A minibinder for a Flavobacteriales single-stranded DNA-binding protein

The starting design was a 68-residue minibinder that laid two helices against a single-stranded DNA-binding protein from Flavobacteriales.

Target sequence, possibly one domain of the protein: MNGTLNKVILIGHLGDEVKMHYFEGGNCIGRFPLATNEVYINKTTGEKITSTEWHNIVVRNKAAEICEKYLSKGDKIYIEGRIKSRQWQAEDGATKYTTEIQVTEFTFLTTKKDTDLSKSSLPTGSAPDDFNV

Starting design: GPVEEAIGEAEEVLLYETMLLRNIRRIIRRAGDREPEAARILQQFFAENLARHQRRLRAYRAAVRAYQ

Structure prediction before any mutation:
Amino acid sequence: MNGTLNKVILIGHLGDEVKMHYFEGGNCIGRFPLATNEVYINKTTGEKITSTEWHNIVVRNKAAEICEKYLSKGDKIYIEGRIKSRQWQAEDGATKYTTEIQVTEFTFLTTKKDTDLSKSSLPTGSAPDDFNV
Amino acid sequence: GPVEEAIGEAEEVLLYETMLLRNIRRIIRRAGDREPEAARILQQFFAENLARHQRRLRAYRAAVRAYQ
Repeated sequence: MNGTLNKVILIGHLGDEVKMHYFEGGNCIGRFPLATNEVYINKTTGEKITSTEWHNIVVRNKAAEICEKYLSKGDKIYIEGRIKSRQWQAEDGATKYTTEIQVTEFTFLTTKKDTDLSKSSLPTGSAPDDFNV
Repeated sequence: GPVEEAIGEAEEVLLYETMLLRNIRRIIRRAGDREPEAARILQQFFAENLARHQRRLRAYRAAVRAYQ
């Protein structure tokens, strides 16, 4: 029995386009920054204050391709994932750590382009007044 | 021609919207008691987009009938 849980739920907006990285063997990942905002009132001035937290989002394989295809900067997304610390080496040899959210499930909270079928209705009849030069 | 292209584009949008709304509803049901804040945000998005989806679906059906 496991007895532990690692789960994150985020709803936020992309801070940049999805950046893809492809590996040998056909695997890929997509990375993008995701902003979440908290709004509260300054007790002294009554002013609205927005505090933004940035999250490093990682999607894999087909999910990465779908995210790259359909998401743009500013788009809203619902994410479920888990927290993962990733270690890497900087050019100067220093060991660096990045906290990532590895996505397990998502859904877009954006609409696709609108198609107005009323504009695509067949033209009604024409009259001489419609003639253009 | 242009009518067939417009009908085809509408079908793509309707398919995307159908999948989106179904997925959001599934998440709302799963998150309801445990994550009320997330559920509320998703429910608002769902309601706003459902009405537009239904209007688009009605317009699509009317366009298909008129084209046939």

Experimental measurements played no part, and all structures and binding effects were computational predictions. Target residues are always identified as such below; all others belong to the binder.

On helix 1, Ile24 rested on target Leu109 and Ile27 on target Tyr78 and Thr107, while Tyr16 hydrogen-bonded to the backbone of target Thr110. Arg26 and Arg30 formed salt bridges with target Glu105, and Arg30 also reached target Glu80. In the connecting loop, Glu35 touched target Ile9. On helix 2, Ile41, Leu42 and Phe45 together covered target Ile11, Tyr78, Leu109 and Thr110, and Arg56 paired with target Asp114. This was the first working design, and each mutant was built on and compared with the best one so far.

1. With phenylalanine in place of Ala6 and lysine in place of Arg56, the complex was predicted to be looser than with the working design. Ala6, on helix 1, had no lasting target contact. Lysine kept the charge of Arg56 but may have reached target Asp114 less well. No reliable pose emerged to confirm this.

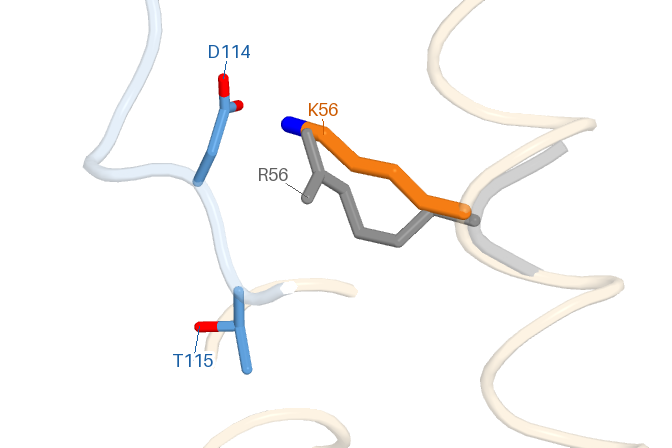
Lysine (orange) in place of Arg56 (gray), laid onto the earlier pose, with target Asp114 and Thr115 (blue). Throughout, dashed lines are the polar contacts of just the one model drawn; the description keeps to bonds found in a majority of the models.

2. For the mutant with leucine in place of Val3 and isoleucine in place of Ala10, the computed result was a loss of binding relative to the working design. Both replacements enlarged helix 1 side chains that had no persistent partner on the target. The mutant could not be placed with confidence, and the contacts left the loss unexplained.

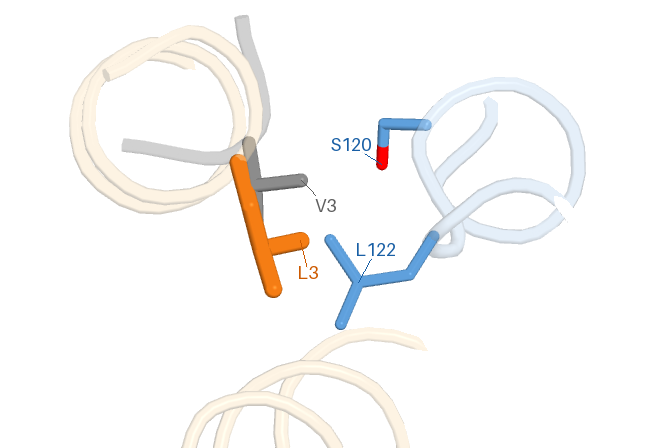
Leucine in place of Val3, laid onto the earlier pose, with target Ser120 and Leu122.

3. With tyrosine in place of Leu42 and lysine in place of Arg56, predicted binding trailed that of the working design. Leu42 had nestled among target Ile11, Tyr78 and Leu109, a hydrophobic patch that may not accommodate a larger, hydroxyl-bearing ring. The pose was uncertain, however, and altering the partner of target Asp114 could also have mattered.

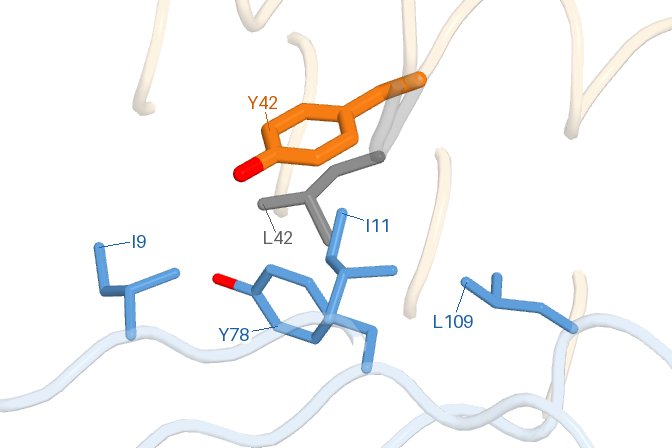
Tyrosine in place of Leu42, with target Ile9, Ile11, Tyr78 and Leu109.

4. In the model, arginine in place of both Glu9 and Glu37 appeared to leave the binder worse at binding the target. The glutamates, one on each helix, had made no steady contact, and the mutant had no dependable pose. The double charge reversal made the binder more positive, but no particular contact explained the result.

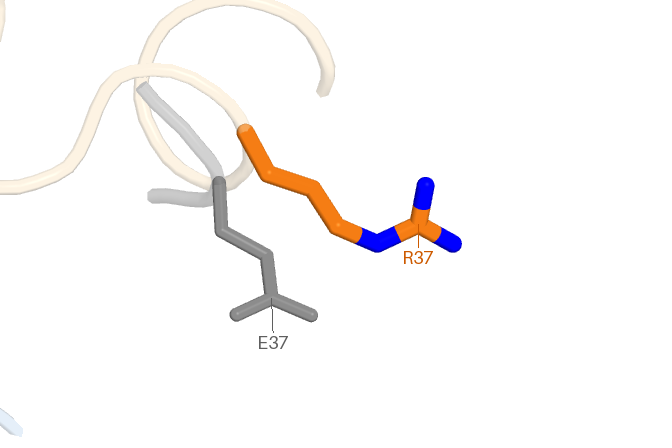
Arginine in place of Glu37, laid onto the earlier pose, with no target residue near enough to draw.

5. The change was arginine in place of Glu11 and asparagine in place of Arg52, and the predicted hold on the target was tighter. On helix 1, Glu11 had lacked a partner, whereas Arg11 formed a salt bridge with Asp129 in the target's acidic tail. His53 gained a hydrogen bond to the backbone of target Phe131, and Tyr16 reached target Tyr70. On helix 2, position 52 lost target Thr111 and Leu42 lost target Ile11. The new charge pair plausibly helped, although neither replacement was tested alone. This mutant became the working design.

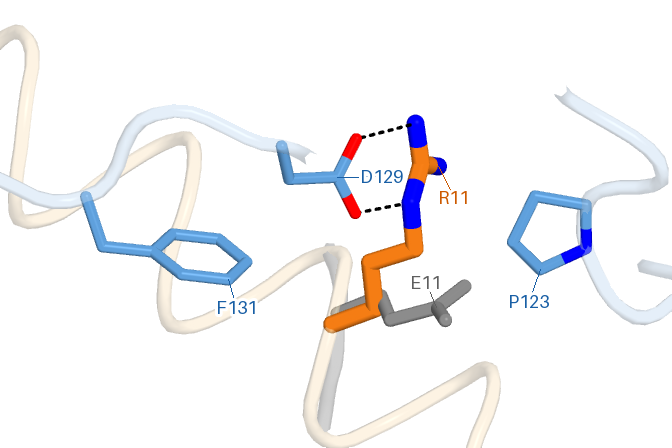
Arginine in place of Glu11, with the old binder laid onto the new pose beside target Pro123, Asp129 and Phe131.

6. With leucine in place of Arg11 and isoleucine in place of Thr18, the modelled complex was likely looser than with the working design. The salt bridge to target Asp129 disappeared, as did the packing of Thr18, on helix 1, against target Phe131 and Val133. The binder shifted, and Arg22 let go of target Asp130 and Asn132, suggesting a wider release of the tail.

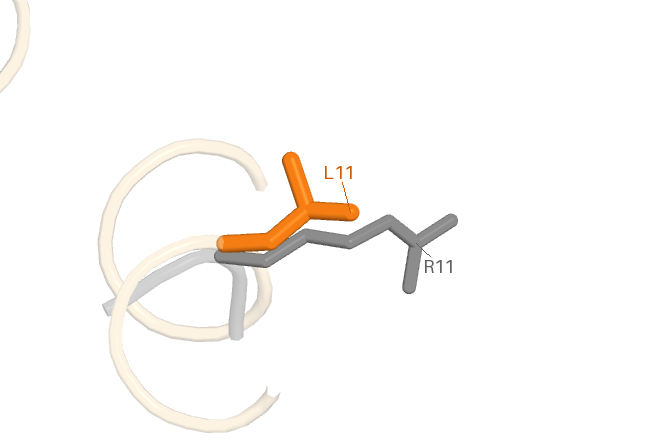
Leucine in place of Arg11, with the old binder laid onto the new pose and no target residue near enough to draw.

7. With tyrosine in place of Arg11 and isoleucine in place of Leu57, computed binding resembled that of the working design. Tyr11 gave up the salt bridge to target Asp129 but lay against target Phe131, which position 57 on helix 2 still touched. Aromatic packing may have compensated for the missing charge pair. Neither replacement was kept.

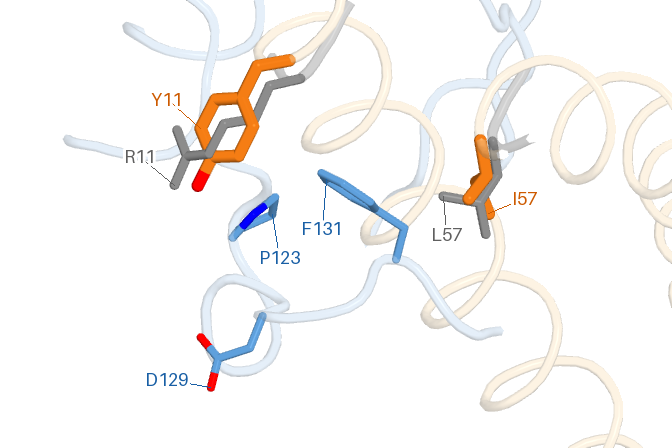
Tyrosine in place of Arg11 and isoleucine in place of Leu57, with target Pro123, Asp129 and Phe131.

8. In the model, valine in place of both Leu21 and Arg25, tyrosine in place of Arg26 and methionine in place of Ile41 appeared to leave binding far worse. Leu21 and Arg25 had held the target's terminal Val133, Arg26 had paired with target Glu105, and Ile41 had touched target Ile11. The short, branched valines might have lost the tail and destabilized helix 1, but without a trustworthy pose the cause remained open.

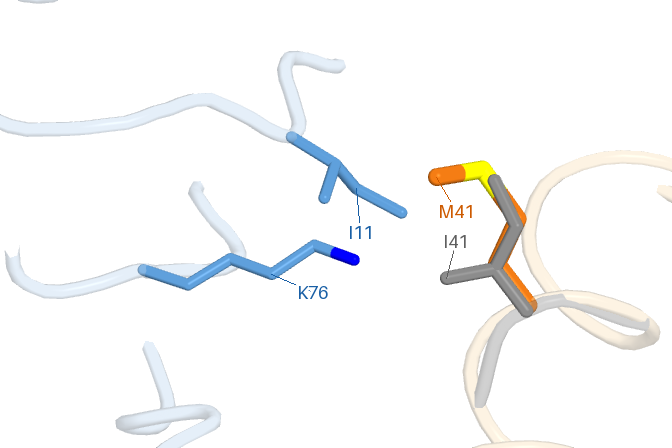
Methionine in place of Ile41, laid onto the earlier pose, with target Ile11 and Lys76.

9. The replacements were glutamine in place of Arg22, leucine in place of Ala38, aspartate in place of Phe45 and valine in place of Phe46; the predicted hold was looser. On helix 2, Leu38 packed against target Ile9, Ile11 and Tyr78, and Asp45 traded the ring's contacts for a salt bridge with target Lys76. However, neutral Gln22 lost the bridge to target Asp130, and Val46 no longer reached target Val133. These losses at the tail may have outweighed the gains.

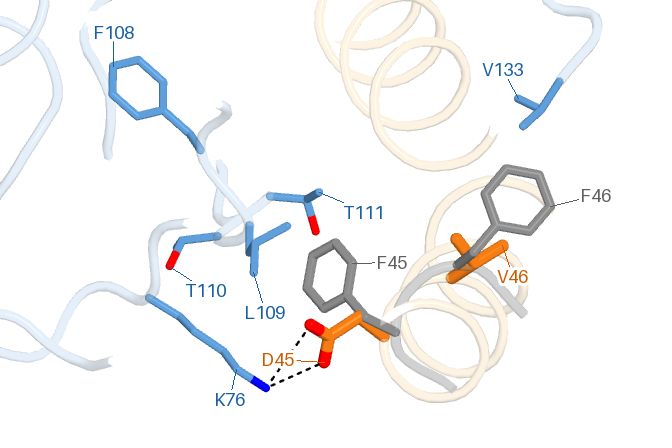
Aspartate in place of Phe45 and valine in place of Phe46, with target Lys76, Leu109, Thr110 and Val133.

10. For lysine in place of Thr18 and phenylalanine in place of Arg22, the computed result was a loss of binding relative to the working design. The old side chains had together engaged target Asp130 through Val133, while the new ones found no stable partner. The binder moved and Arg11 parted from target Asp129, again suggesting that the tail contacts depended on one another.

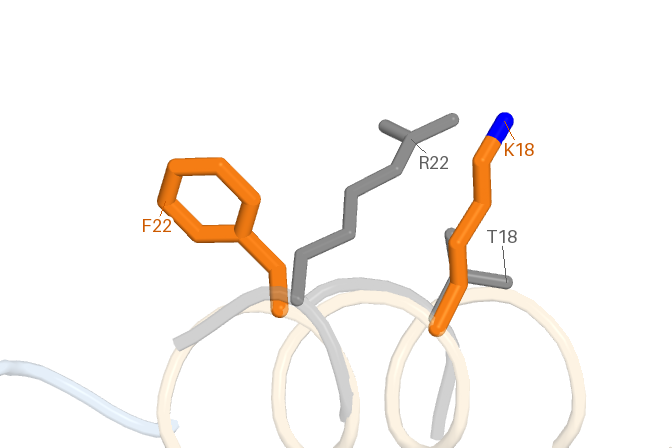
Lysine in place of Thr18 and phenylalanine in place of Arg22, with the old binder laid onto the new pose and no target residue near enough to draw.

11. With tyrosine in place of Gly8, lysine in place of Arg25, isoleucine in place of Ala38 and threonine in place of Tyr60, predicted binding fell far behind that of the working design. Gly8 had lacked a partner, and Ala38 had only grazed target Ile11 and Tyr78. Arg25 and Tyr60, from opposite helices, had held target Val133 and Phe131 respectively. Shortening them may have freed the tail, though the mutant's pose was unresolved.

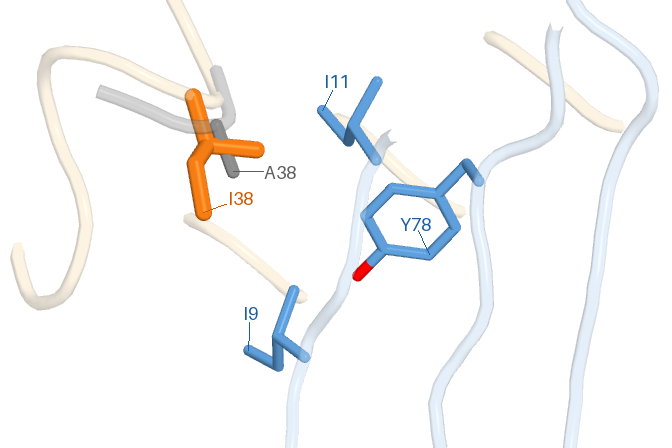
Isoleucine in place of Ala38, laid onto the earlier pose, with target Ile9, Ile11 and Tyr78.

12. In the model, phenylalanine in place of Ile24 and tyrosine in place of Phe45 appeared to weaken binding. Both rings still touched target Leu109, while Phe24 added target Thr107 and Tyr45 hydrogen-bonded to target Lys76. Yet the binder shifted, and Tyr16 lost its packing against target Thr111 and Lys112. The extra bulk may have bought local contacts at the expense of the overall fit.

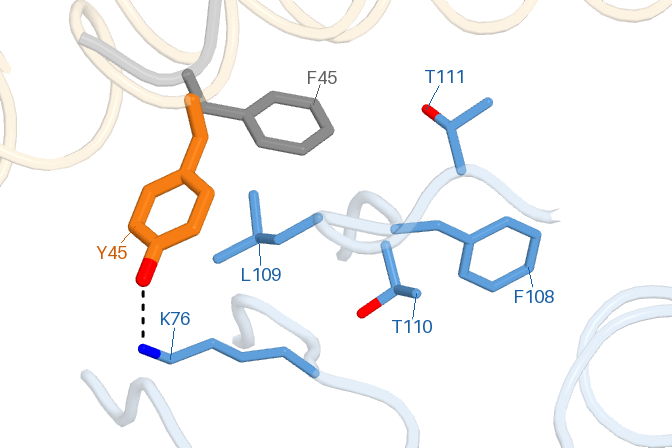
Tyrosine in place of Phe45, with target Lys76 and Phe108 through Thr111.

13. The change was threonine in place of Ile27 and aspartate in place of Phe45, and the predicted hold was far tighter. Thr27 preserved the packing against target Tyr78 and Thr107 and added a hydrogen bond to the latter, as Asn23 lost its own. Asp45 left target Leu109 and Thr110 for a salt bridge with target Lys76, and Asn49 bonded to the backbone of target Leu109. Matching these polar groups apparently outweighed losing the bridges from Arg26 and Arg30 to target Glu105. Neither replacement was isolated, and both entered the working design.

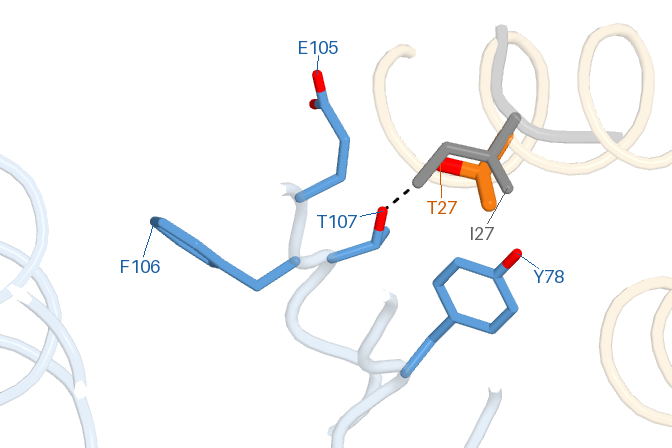
Threonine in place of Ile27, with target Tyr78, Glu105, Phe106 and Thr107.

14. With arginine in place of Glu12, isoleucine in place of Leu15 and glutamine in place of both Glu17 and Asp45, the complex was predicted to be about as tight as with the working design. On helix 1, Arg12 only brushed target Leu117, Ile15 eased away from target Phe131, and Gln17 settled against target Thr111. Gln45 hydrogen-bonded to target Lys76 and touched target Leu109, perhaps offsetting the lost salt bridge. The working design stayed unchanged.

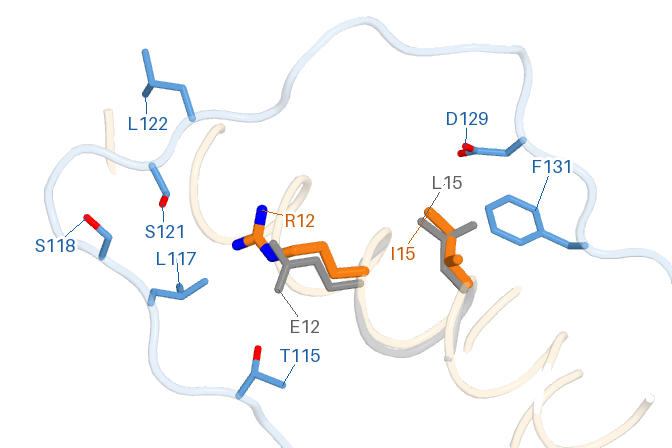
Arginine in place of Glu12 and isoleucine in place of Leu15, with target Leu117, Leu122, Asp129 and Phe131.

15. For arginine in place of Glu9 and serine in place of Asp45, the computed result was parity in binding with the working design. Position 9 exchanged a salt bridge with target Lys119 for packing against target Leu117. Ser45 gave up target Lys76 and touched target Leu109, suggesting that a negative charge was not essential there. Neither replacement was carried forward.

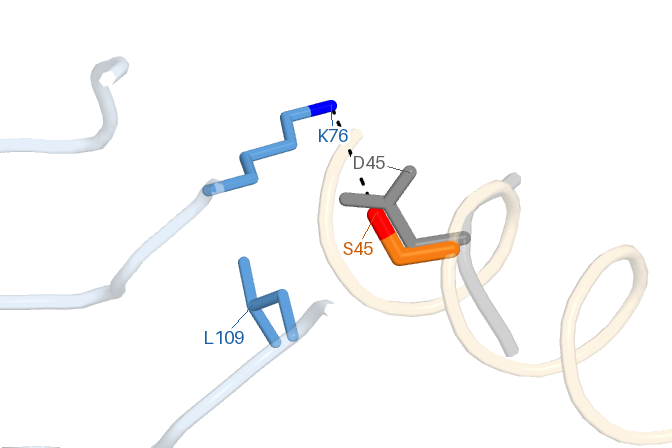
Serine in place of Asp45, with target Lys76 and Leu109.

16. With phenylalanine in place of Glu17 and glutamate in place of Arg30, predicted binding trailed that of the working design by a wide margin. Position 17 only skimmed target Thr111 before and after. Arg30 had lain lightly against target Glu80 and Glu105, whereas Glu30 made no lasting contact, and Tyr16 lost target Lys112. These modest changes hardly explained so large a loss, but repulsion between Glu30 and the target's glutamates may have contributed.

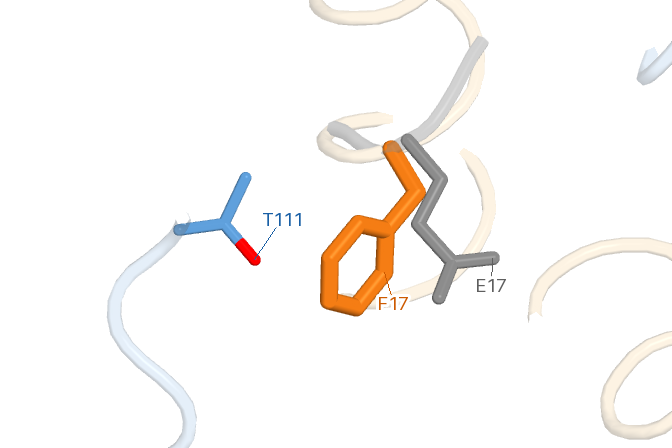
Phenylalanine in place of Glu17, with target Thr111.

17. In the model, leucine in place of Tyr16 and tyrosine in place of Leu42 appeared to leave the binder far worse at binding. Tyr16 had spanned target Tyr70, Thr111, Lys112 and Leu117, a surface that leucine probably could not cover. Tyr42 may have crowded target Ile11, Tyr78 and Leu109, as suspected in mutant 3. No convincing pose was obtained, and the two effects could not be separated.

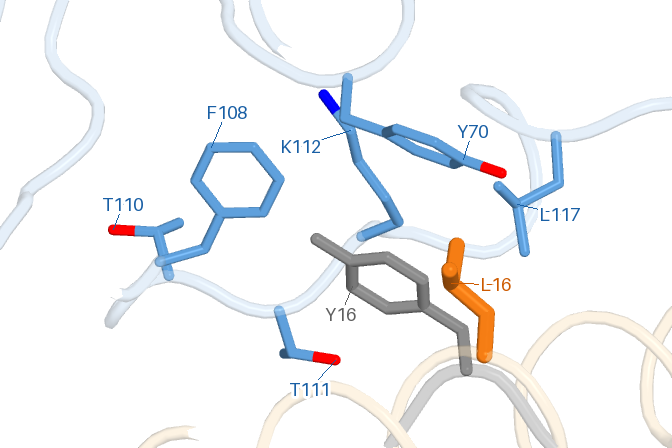
Leucine in place of Tyr16, laid onto the earlier pose, with target Tyr70, Thr111, Lys112 and Leu117.

18. The replacements were valine in place of Leu20 and tryptophan in place of Ile24; the predicted hold was neither tighter nor looser. The smaller Val20 lost target Leu109, while Trp24, a turn along helix 1, kept that contact and added target Thr111. Tyr16 moved from target Thr111 and Lys112 to target Lys113. The opposite size changes may have balanced out, and the working design was retained.

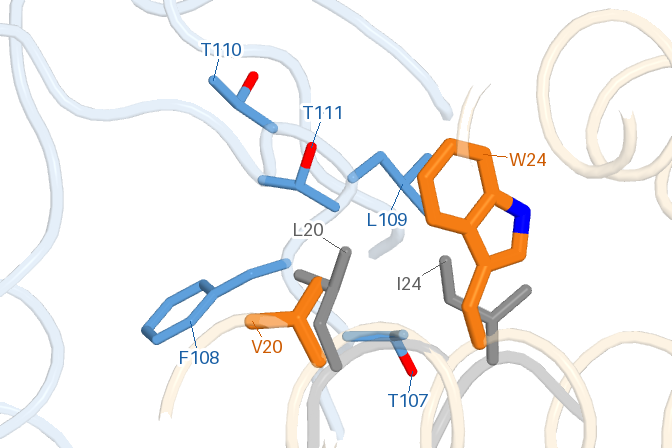
Valine in place of Leu20 and tryptophan in place of Ile24, with target Thr107 through Thr111.

19. With arginine in place of both Glu9 and Glu12, leucine in place of Ala31 and aspartate in place of Asn52, the modelled complex was likely tighter than with the working design. Position 9 switched its salt bridge from target Lys119 to target Asp114, and Arg12 lay more fully against target Leu117. Leu31, on helix 1, reached target Tyr78, which alanine had not, while position 52 remained without a partner. Each arginine had appeared earlier in mutants that brought no gain, so the new hydrophobic contact or the combination may have been responsible. All four replacements were kept.

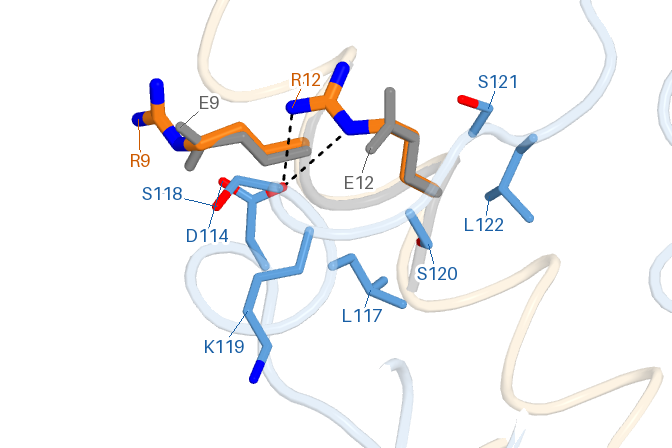
Arginine in place of both Glu9 and Glu12, with target Asp114 and Leu117 through Leu122.

Mutant 19 was the best design overall and was predicted to bind far better than the start. It differed from the start at Arg9, Arg11, Arg12, Thr27, Leu31, Asp45 and Asp52.

Final design: GPVEEAIGRARRVLLYETMLLRNIRRTIRRLGDREPEAARILQQDFAENLADHQRRLRAYRAAVRAYQ

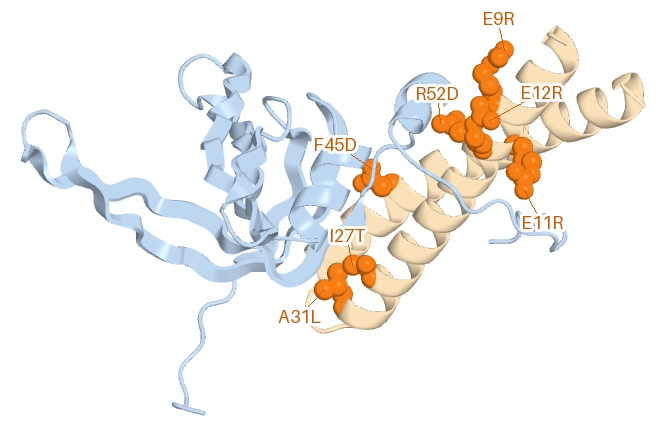
The whole final complex, with the target pale blue, the binder pale orange and the side chains that differ from the start as orange spheres.

Against this target, the predictions favored a hydrophobic center with polar partners at its edge. Leu20, Ile24, Leu31, Ile41 and Leu42 covered the patch around target Ile11, Tyr78 and Leu109, and the broad ring of Tyr16 lay across the adjoining loop. At the edge, the favored combination was a small hydrogen-bonding side chain at position 27, facing target Thr107, and a polar one at 45, near target Lys76. Aspartate served there, and mutants carrying glutamine or serine fared similarly.

The predictions also favored holding the target's tail with both charge and packing. Arg11 and Arg22 paired with target Asp129 and Asp130, although tyrosine appeared tolerable at 11, and Thr18, Leu21, Arg25, Phe46 and Tyr60 gathered around target Phe131 and Val133. Arginines at 9 and 30 suited target Asp114 and Glu80. The predictions disfavored mutants that stripped away tail contacts, put an acid at 30, removed the ring at 16, placed tyrosine at 42, or enlarged 24 and 45 together. Because every mutant carried several replacements, each of these preferences remained an inference.